# Side-chain replacements in a minibinder against a pyridoxamine 5'-phosphate oxidase family protein

The target is a pyridoxamine 5'-phosphate oxidase family protein from the TACK group.

Target sequence: MASLPPHVEDVFERSLVALFTTVNSRNEPVTHPMLPLYERGSGRIYFTSSVLFSRKLEHIKRNPKVSVLFSEREFTRCESGDAVLVKGTARVDDSDPSNGWMRFLLLWRRKEPYIDAYLKQRFAFPLFWERAVIEVRPDVVYVWRGGDIDAEPEVYDLRR

Starting binder: GRSLQPDPNDPEDILELVELFDENFGEKQHKNLVKYLKKQGLLDFAKEVVKEKGKDELLKIFE

Computed backbone of the complex, before any changes:
Amino acid sequence: MASLPPHVEDVFERSLVALFTTVNSRNEPVTHPMLPLYERGSGRIYFTSSVLFSRKLEHIKRNPKVSVLFSEREFTRCESGDAVLVKGTARVDDSDPSNGWMRFLLLWRRKEPYIDAYLKQRFAFPLFWERAVIEVRPDVVYVWRGGDIDAEPEVYDLRR
Amino acid sequence: GRSLQPDPNDPEDILELVELFDENFGEKQHKNLVKYLKKQGLLDFAKEVVKEKGKDELLKIFE
């Protein structure tokens, strides 16, 4: 079973925005910029999403194949400038929308230390507190070192 | 530098989480924190940490 090298995990951990793509009922890709929450111990990439405002939850429940793209240098916040594409399998955990996402809250705040004003404003509204957890298991990871998309990428097949 | 990866068994991380709730949220969300900590088996640990760090005013969150 292959593991991901530190330079790839750094991209997952440090990035403030990743492009998260799901497939809708018409088999069309739908992409949203979202904040990734990487759990190093499990190797999973997480997102939280309001249960009331997110069609991507319905997409994932129908078709769990997703992609996560880390390509914008400003948002990956890694000196390497690496671009990373994750092809993965997602699942939705909406079994405890009031509390289940709270295990990621400290990680979220540590990534965005200026987020307290947002927490005070947005999460005071009950509609935003109720959140599902999206878990992405990386299946295959493509890495363009230094963001050189003209080069052959490194490929990590985690299904093996 | 502190790791970005929280450890719920680290007293400093538990304290940071409790302080985050005190600073940013109200009574309803504090009840949600208590339910979460209880579910994780960390409620008594969190209370002990708050007391050991001399932050007894935060014990109100666990009401």

All structures and binding effects here are inferred by computation, and none has been measured.

## Mutant 1: Gln5→Ser and Asn24→Phe

Against the target, this variant is predicted to perform worse than the running best, the starting binder. Gln5, in the binder's N-terminal loop, hydrogen-bonds to target Glu13 and the backbone of Tyr38 and Arg40; the shorter serine only grazes that area. In helix 1, Phe24 adds contacts with target Leu119 and Arg122, but binder Glu23 loses its salt bridge to target Arg109. Either replacement could be responsible.

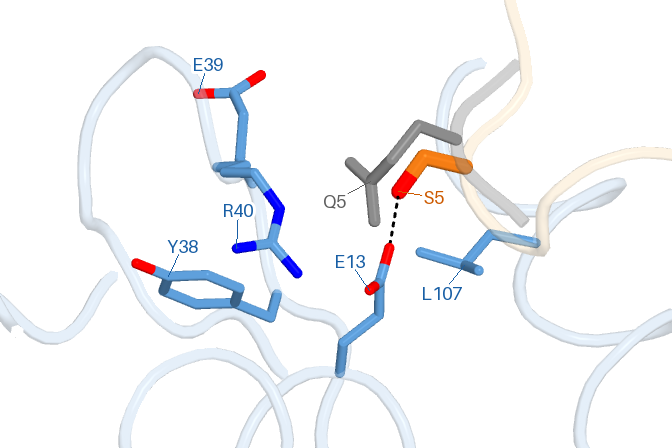
Gln5→Ser near target Glu13, Tyr38 and Arg40, with the old side chain gray, the new one orange and target residues blue. In every panel, a dashed line is a polar contact in that particular model; the text counts only contacts that most of the models share.

## Mutant 2: Asn24→Phe

On its own, Asn24→Phe likely makes a looser binder than the running best, going by the prediction. Asn24 rests against target Asp116 and Lys120, whereas the phenylalanine variant cannot be placed reliably. A large ring may suit this charged spot poorly, which could also account for mutant 1.

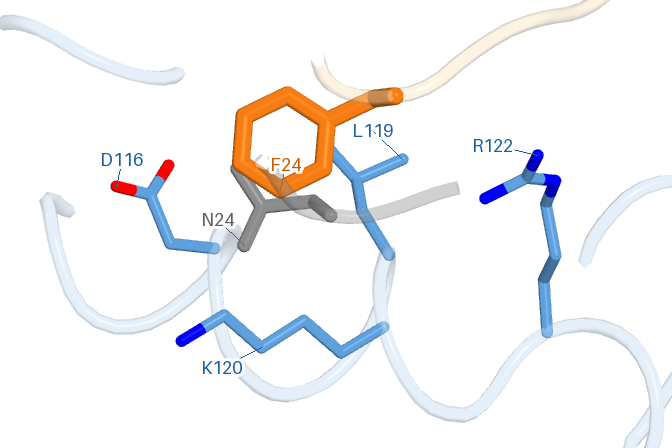
Asn24→Phe with target Asp116, Leu119, Lys120 and Arg122.

## Mutant 3: Pro6→Lys and Tyr36→Ile

This variant is expected to bind less avidly than the running best. The binder's loop residue Pro6 lies on target Leu106 and Leu107, and its helix 2 residue Tyr36 covers target Met102 and Arg103. No dependable binding mode emerges for the mutant. Putting a charge against leucines and removing a broad ring are both plausible costs.

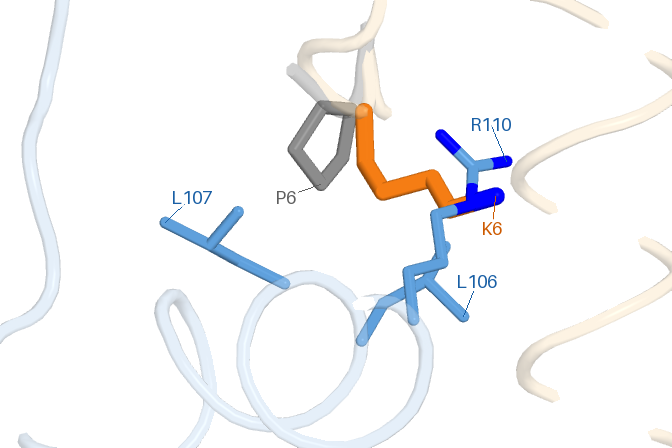
Pro6→Lys, overlaid on the earlier design's pose, near target Leu106, Leu107 and Arg110.

## Mutant 4: Gln5→Ser and Asp13→Lys

After these replacements, the binder is predicted to show a large loss in affinity relative to the running best. Binder Asp13, in helix 1, forms a salt bridge with target Arg110, and lysine would turn that attraction into repulsion. Serine probably also gives up Gln5's hydrogen bonds, but the modelled complex is too uncertain to divide the blame.

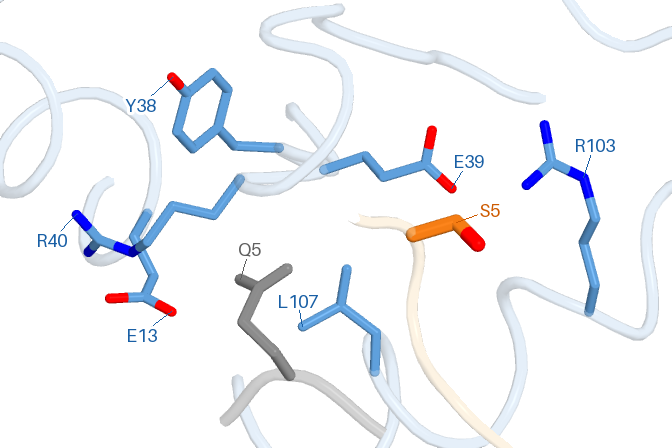
Gln5→Ser, overlaid on the earlier design's pose, near target Glu13, Tyr38 and Arg40.

## Mutant 5: Glu16→Ala and Phe25→Ile

This variant is predicted to perform on par with the running best, which stays unchanged. Both positions are in the binder's helix 1. Ala16 gives up glutamate's salt bridge to target Arg110, while Ile25 keeps target Leu119 but exchanges Phe123 and Trp129 for Lys120 and Phe125. The binder's loop gains backbone hydrogen bonds to target Glu13 and Arg110, which may offset the losses.

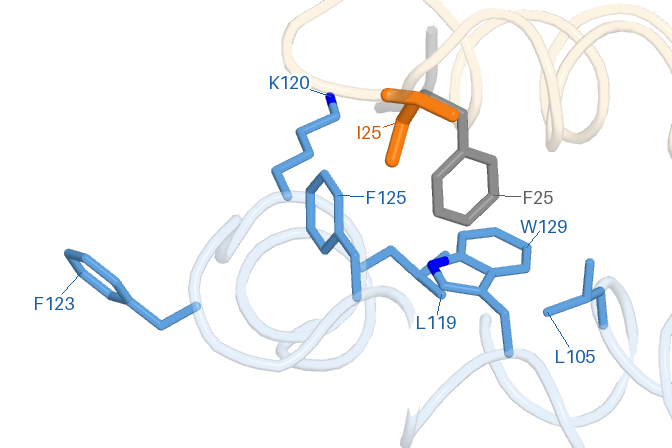
Phe25→Ile with target Leu119, Phe123, Phe125 and Trp129.

## Mutant 6: Glu16→Val and Phe21→Trp

The prediction is that this pair makes a much looser binder than the running best. Phe21, on the binder's helix 1, nestles among target Met102, Leu105 and Trp129, where tryptophan may be too large. Valine cannot keep Glu16's bridge to target Arg110 and is a poor helix former. With no trustworthy pose, these explanations remain guesses.

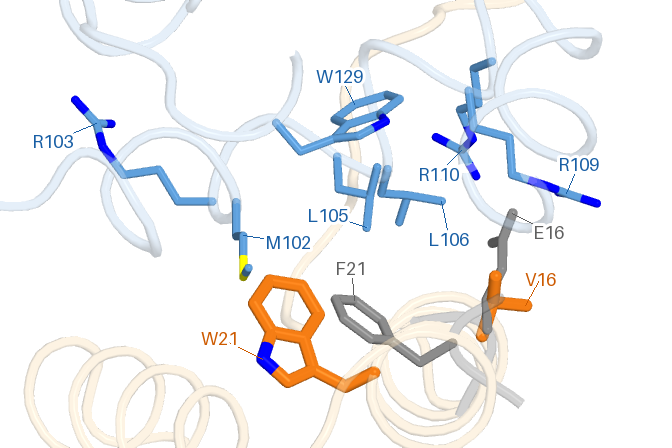
Phe21→Trp and Glu16→Val with target Met102, Leu105, Arg110 and Trp129.

## Mutant 7: Asn24→Arg and Leu33→Trp

This variant is expected to bind far less avidly than the running best, and its placement on the target is unresolved. Arginine at binder position 24 could pair with target Asp116, but would also approach the positive Arg109 and Lys120. Binder Leu33, in helix 2, only brushes target Met102, so tryptophan there might disturb the binder's own packing.

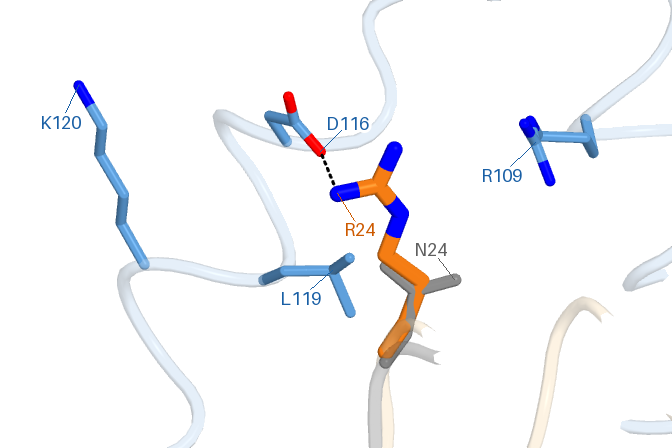
Asn24→Arg with target Arg109, Asp116 and Lys120.

## Mutant 8: Gln5→Ala and Phe21→Pro

The binder is predicted to suffer a steep loss in affinity relative to the running best, with no credible docked structure. Alanine has no polar group to replace Gln5's bonds around target Glu13. Proline removes the ring that sits against target Met102, Leu105 and Trp129, and probably kinks helix 1 as well.

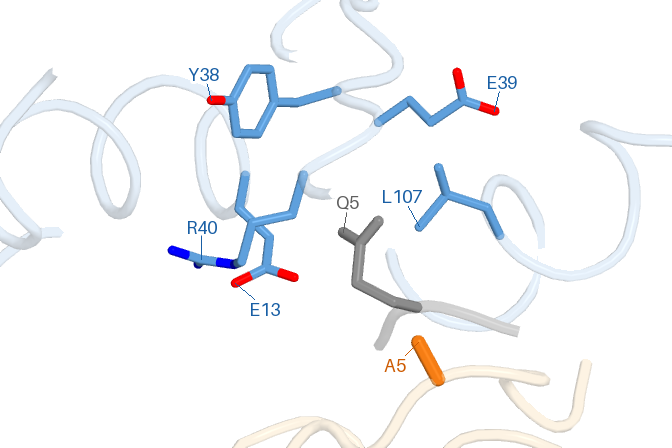
Gln5→Ala, overlaid on the earlier design's pose, near target Glu13, Tyr38 and Arg40.

## Mutant 9: Phe25→Tyr and Lys35→Arg

Against the target, this variant is predicted to perform better than the running best. Binder Tyr25 keeps phenylalanine's contacts with target Leu119 and Trp129, loses Phe123, and gains a hydrogen bond to Asp116. In helix 2, Lys35 hardly reaches target Asn99, whereas Arg35 lies against it, hydrogen-bonds to Ser98 and forms a salt bridge with Asp96.

Both replacements retain the old side chain's character while finding new polar partners, so either could contribute. Both are carried forward.

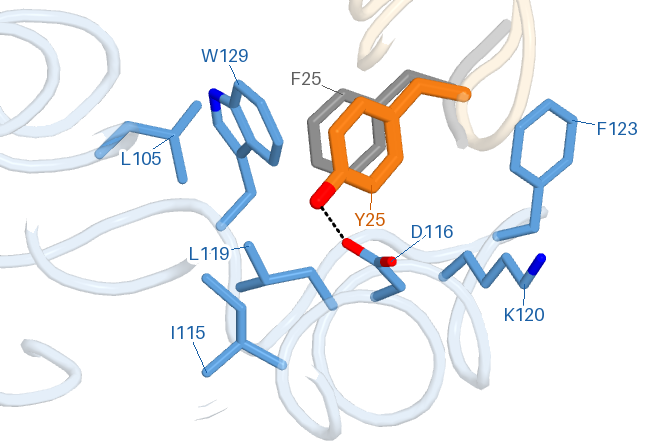
Phe25→Tyr with target Asp116, Leu119, Lys120 and Trp129.

## Mutant 10: Ser3→Tyr and Leu4→Asn

In the model, these loop replacements make a far looser binder than the running best. Ser3 makes little contact, and Tyr3 spreads over target Glu13, Arg14 and Lys111. Asn4, however, loses leucine's packing against target Glu13 and its backbone hydrogen bond to Arg110. How the loop is seated may matter more than the surface tyrosine adds.

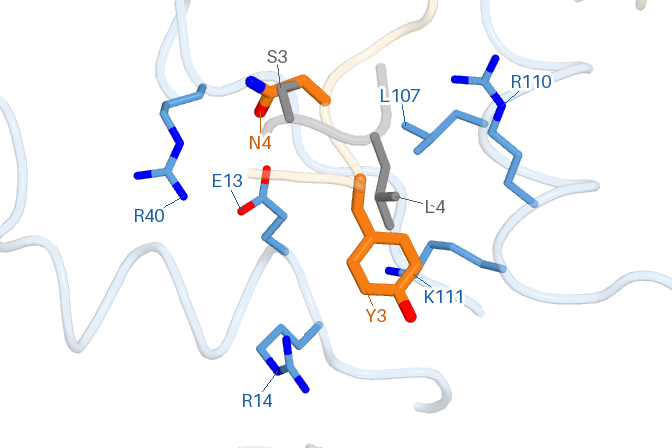
Ser3→Tyr and Leu4→Asn near target Glu13, Arg14 and Arg110, with the old binder overlaid on the new pose.

## Mutant 11: Asn24→Val

The Asn24→Val variant is expected to bind more avidly than the running best. Valine touches target Asp116 just as asparagine does. Elsewhere, binder Lys28 gains contact with target Arg122, while binder Leu20 and Tyr25 part from target Leu105 and Lys120, respectively. The contacts do not clearly explain the gain, though a compact, uncharged side chain may simply fit well here. Val24 is carried forward.

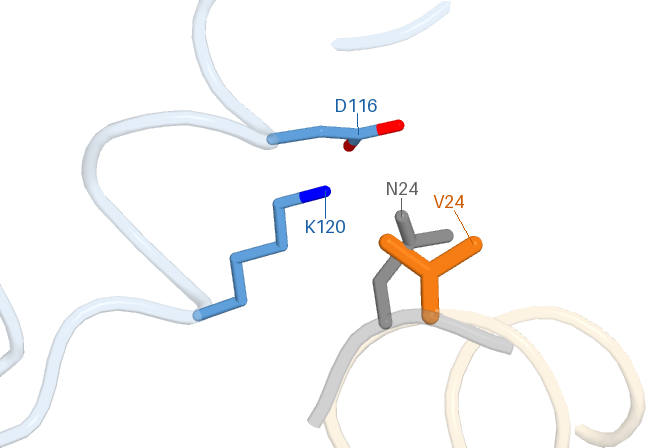
Asn24→Val with target Asp116 and Lys120.

## Mutant 12: Gln5→Tyr and Glu16→Tyr

With these tyrosines, the binder is predicted to show a large drop in affinity from the running best. Gln5 at this stage lies against target Glu13 and Arg40 and bonds to the Tyr38 backbone, while Glu16 meets target Leu106 and Arg110. Rigid rings may crowd either site, but the modelling gives no reliable arrangement to check.

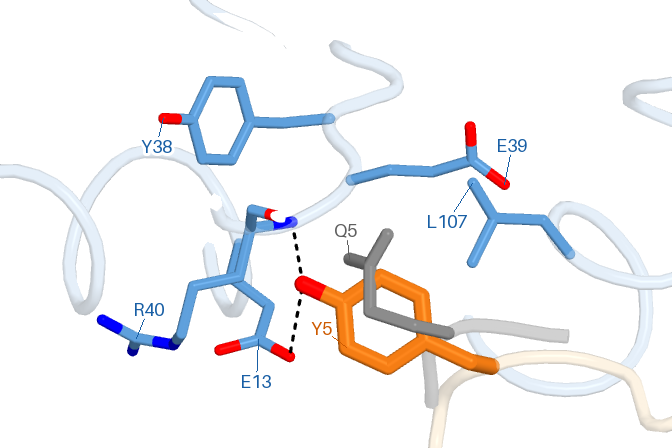
Gln5→Tyr near target Glu13, Tyr38 and Arg40.

## Mutant 13: Leu20→Tyr

This variant is predicted to perform far worse than the running best. Leu20, in the binder's helix 1, leans on target Arg109. Tyrosine keeps that contact, reaches target Leu105 and hydrogen-bonds to Asp116, but binder Tyr25 loses its own bond and packing with Asp116. The new ring seems to compete with its neighbor, so extra contacts at one position need not help the whole interface.

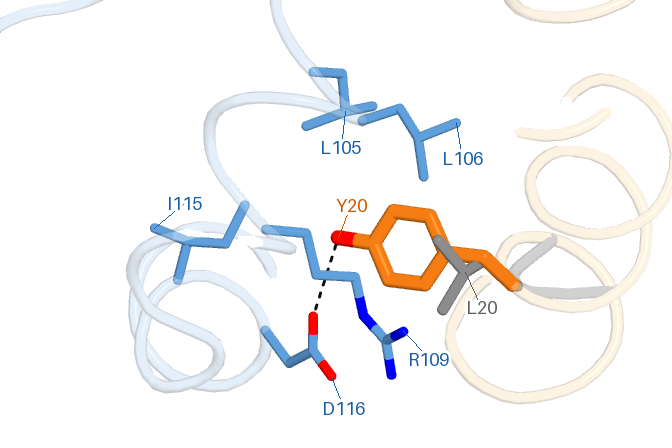
Leu20→Tyr with target Leu105, Arg109 and Asp116.

## Mutant 14: Glu16→Asp and Tyr36→Leu

Together, these replacements are predicted to leave the binder much looser than the running best. Asp16 still meets target Leu106 and bridges to Arg110, and Leu36 still touches target Met102 and Arg103, so the local contacts explain little. Farther off, binder Phe21 loses target Trp129, and Val24 and Tyr25 lose their packing and hydrogen bond, respectively, with Asp116. The shorter side chains may shift how the helices sit.

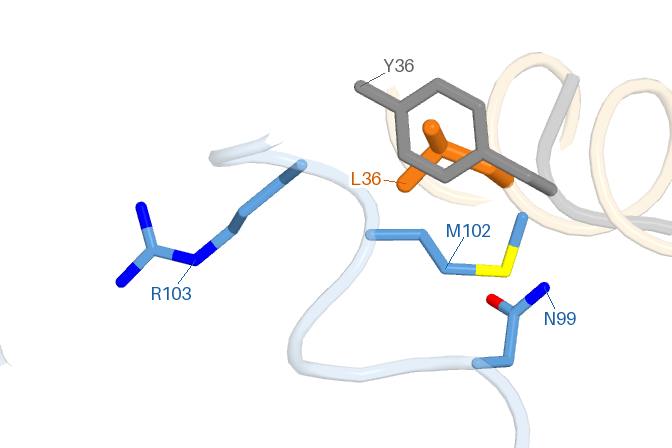
Tyr36→Leu with target Asn99, Met102 and Arg103.

## Mutant 15: Leu17→Ile and Val24→Lys

This variant is expected to bind much less avidly than the running best. In helix 1, Leu17 only skims target Leu105, while Ile17 settles against Leu106. Lys24 still touches target Asp116, but makes no salt bridge and brings its charge close to Arg109. Repulsion is a plausible cause, although the isoleucine cannot be ruled out.

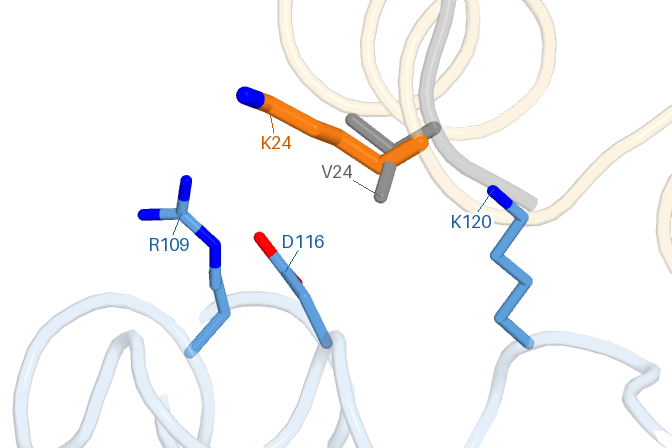
Val24→Lys with target Arg109, Asp116 and Lys120.

## Mutant 16: Asp13→Gln

After Asp13→Gln, the binder is predicted to lose affinity relative to the running best. Glutamine keeps the contact with target Leu106 but loses the salt bridge to Arg110. The binder's loop also rearranges: Gln5 gains hydrogen bonds, but Pro6 leaves target Leu106 and Leu107, and Leu4 loses its backbone bond to Arg110. This single replacement suggests that the negative charge matters, perhaps partly by positioning the loop.

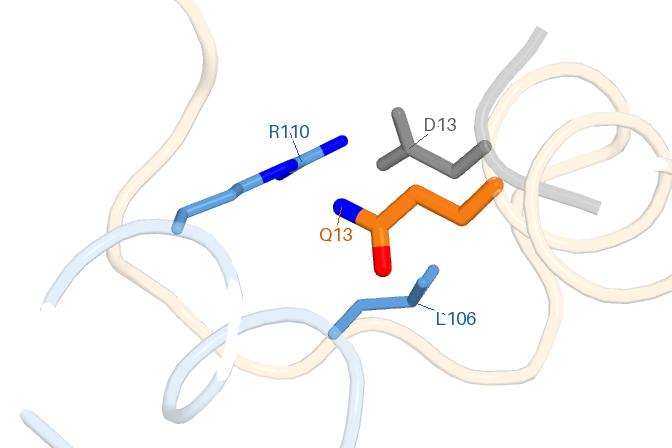
Asp13→Gln with target Leu106 and Arg110.

## Mutant 17: Arg2→His and Phe21→Lys

Against the target, this variant is predicted to fare far worse than the running best, and no convincing complex forms in the model. Histidine could ease the repulsion between the binder's loop residue Arg2 and target Arg110. Lysine, however, would put a charge into the hydrophobic patch of target Met102, Leu105 and Trp129, which seems the likelier problem.

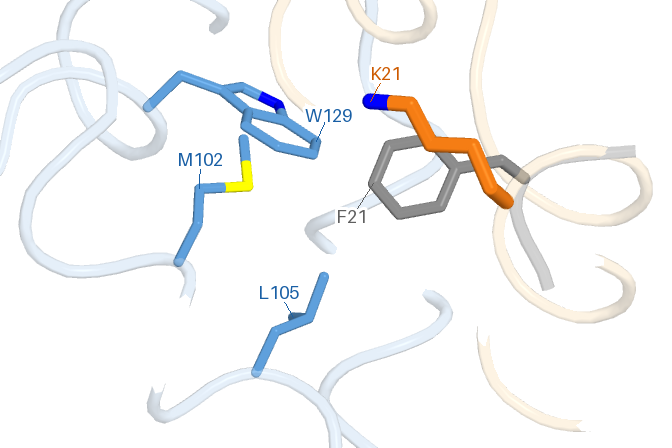
Phe21→Lys with target Met102, Leu105 and Trp129.

## Mutant 18: Gln5→Arg and Asn32→His

The prediction is that this pair makes a tighter binder than the running best. Arg5 gives up glutamine's bond to the target's Tyr38 backbone but forms a salt bridge with Glu13, despite lying near the like-charged Arg40. In helix 2, His32 keeps asparagine's backbone hydrogen bond to target Asn99 and adds contact with Trp129, which binder Tyr25 no longer touches. Either replacement could supply the gain, and both are carried forward.

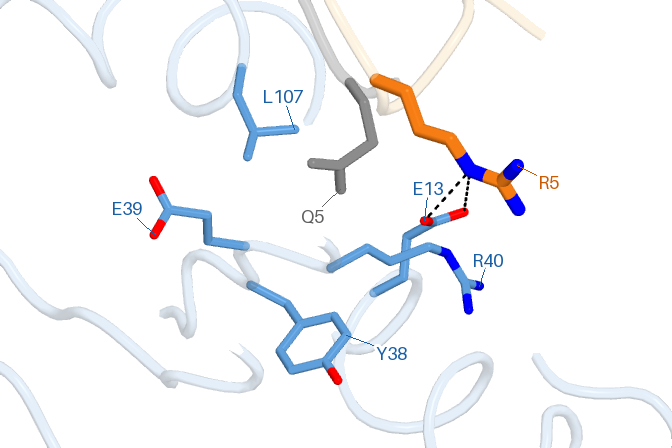
Gln5→Arg near target Glu13, Tyr38 and Arg40.

## Mutant 19: Asp13→Tyr and Val24→Arg

This variant is expected to bind far less avidly than the running best, and its position on the target is uncertain. Tyrosine removes the charge that pairs binder Asp13 with target Arg110. Arginine replaces the compact valine beside target Asp116 with a long, positive side chain. Both changes echo earlier losses, but their separate effects are unknown.

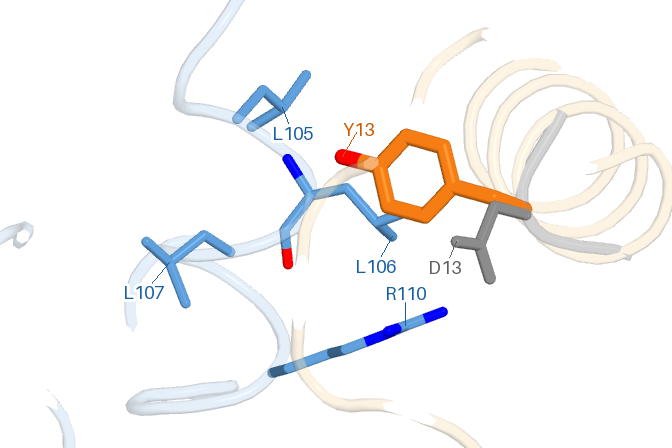
Asp13→Tyr, overlaid on the earlier design's pose, near target Leu106 and Arg110.

## The overall best design

Mutant 18 is the best overall, carrying Gln5→Arg, Asn24→Val, Phe25→Tyr, Asn32→His and Lys35→Arg. It is predicted to bind far better than the starting binder, with a confidently modelled interface.

Final binder: GRSLRPDPNDPEDILELVELFDEVYGEKQHKHLVRYLKKQGLLDFAKEVVKEKGKDELLKIFE

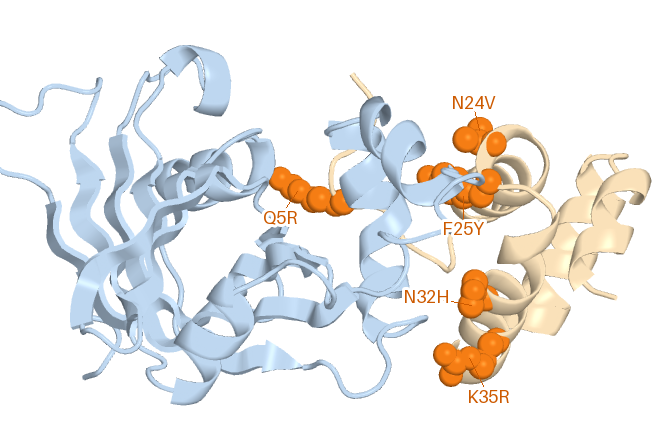
The whole final complex, with the target pale blue, the binder pale orange and side chains that differ from the start as orange spheres.

## What this target wants from a binder

The predictions favor hydrophobic cover along the target helix bearing Met102, Leu105, Leu106 and Leu107, and on nearby Trp129. Binder Leu4, Pro6, Leu17, Phe21 and Tyr36 provide it, with His32 also meeting Trp129. Every variant replacing Leu4, Pro6, Leu17, Phe21 or Tyr36 fares worse, though always alongside another replacement.

Around that patch, they favor complementary charges: binder Asp13 against target Arg110, Arg5 against target Glu13, and Arg35 and Lys39 against target Asp96. Binder Glu16 also pairs with Arg110, but looks less essential, since one variant with alanine there holds level. Near target Asp116, the preferred combination is leucine at binder position 20, a compact valine at 24 and a hydrogen-bonding tyrosine at 25.

The clearest things to avoid, each predicted to hurt on its own, are neutralizing binder Asp13 with glutamine, tyrosine at position 20 and phenylalanine at 24. Paired replacements also argue against positive charge at 24 and against tryptophan, proline or lysine in place of Phe21.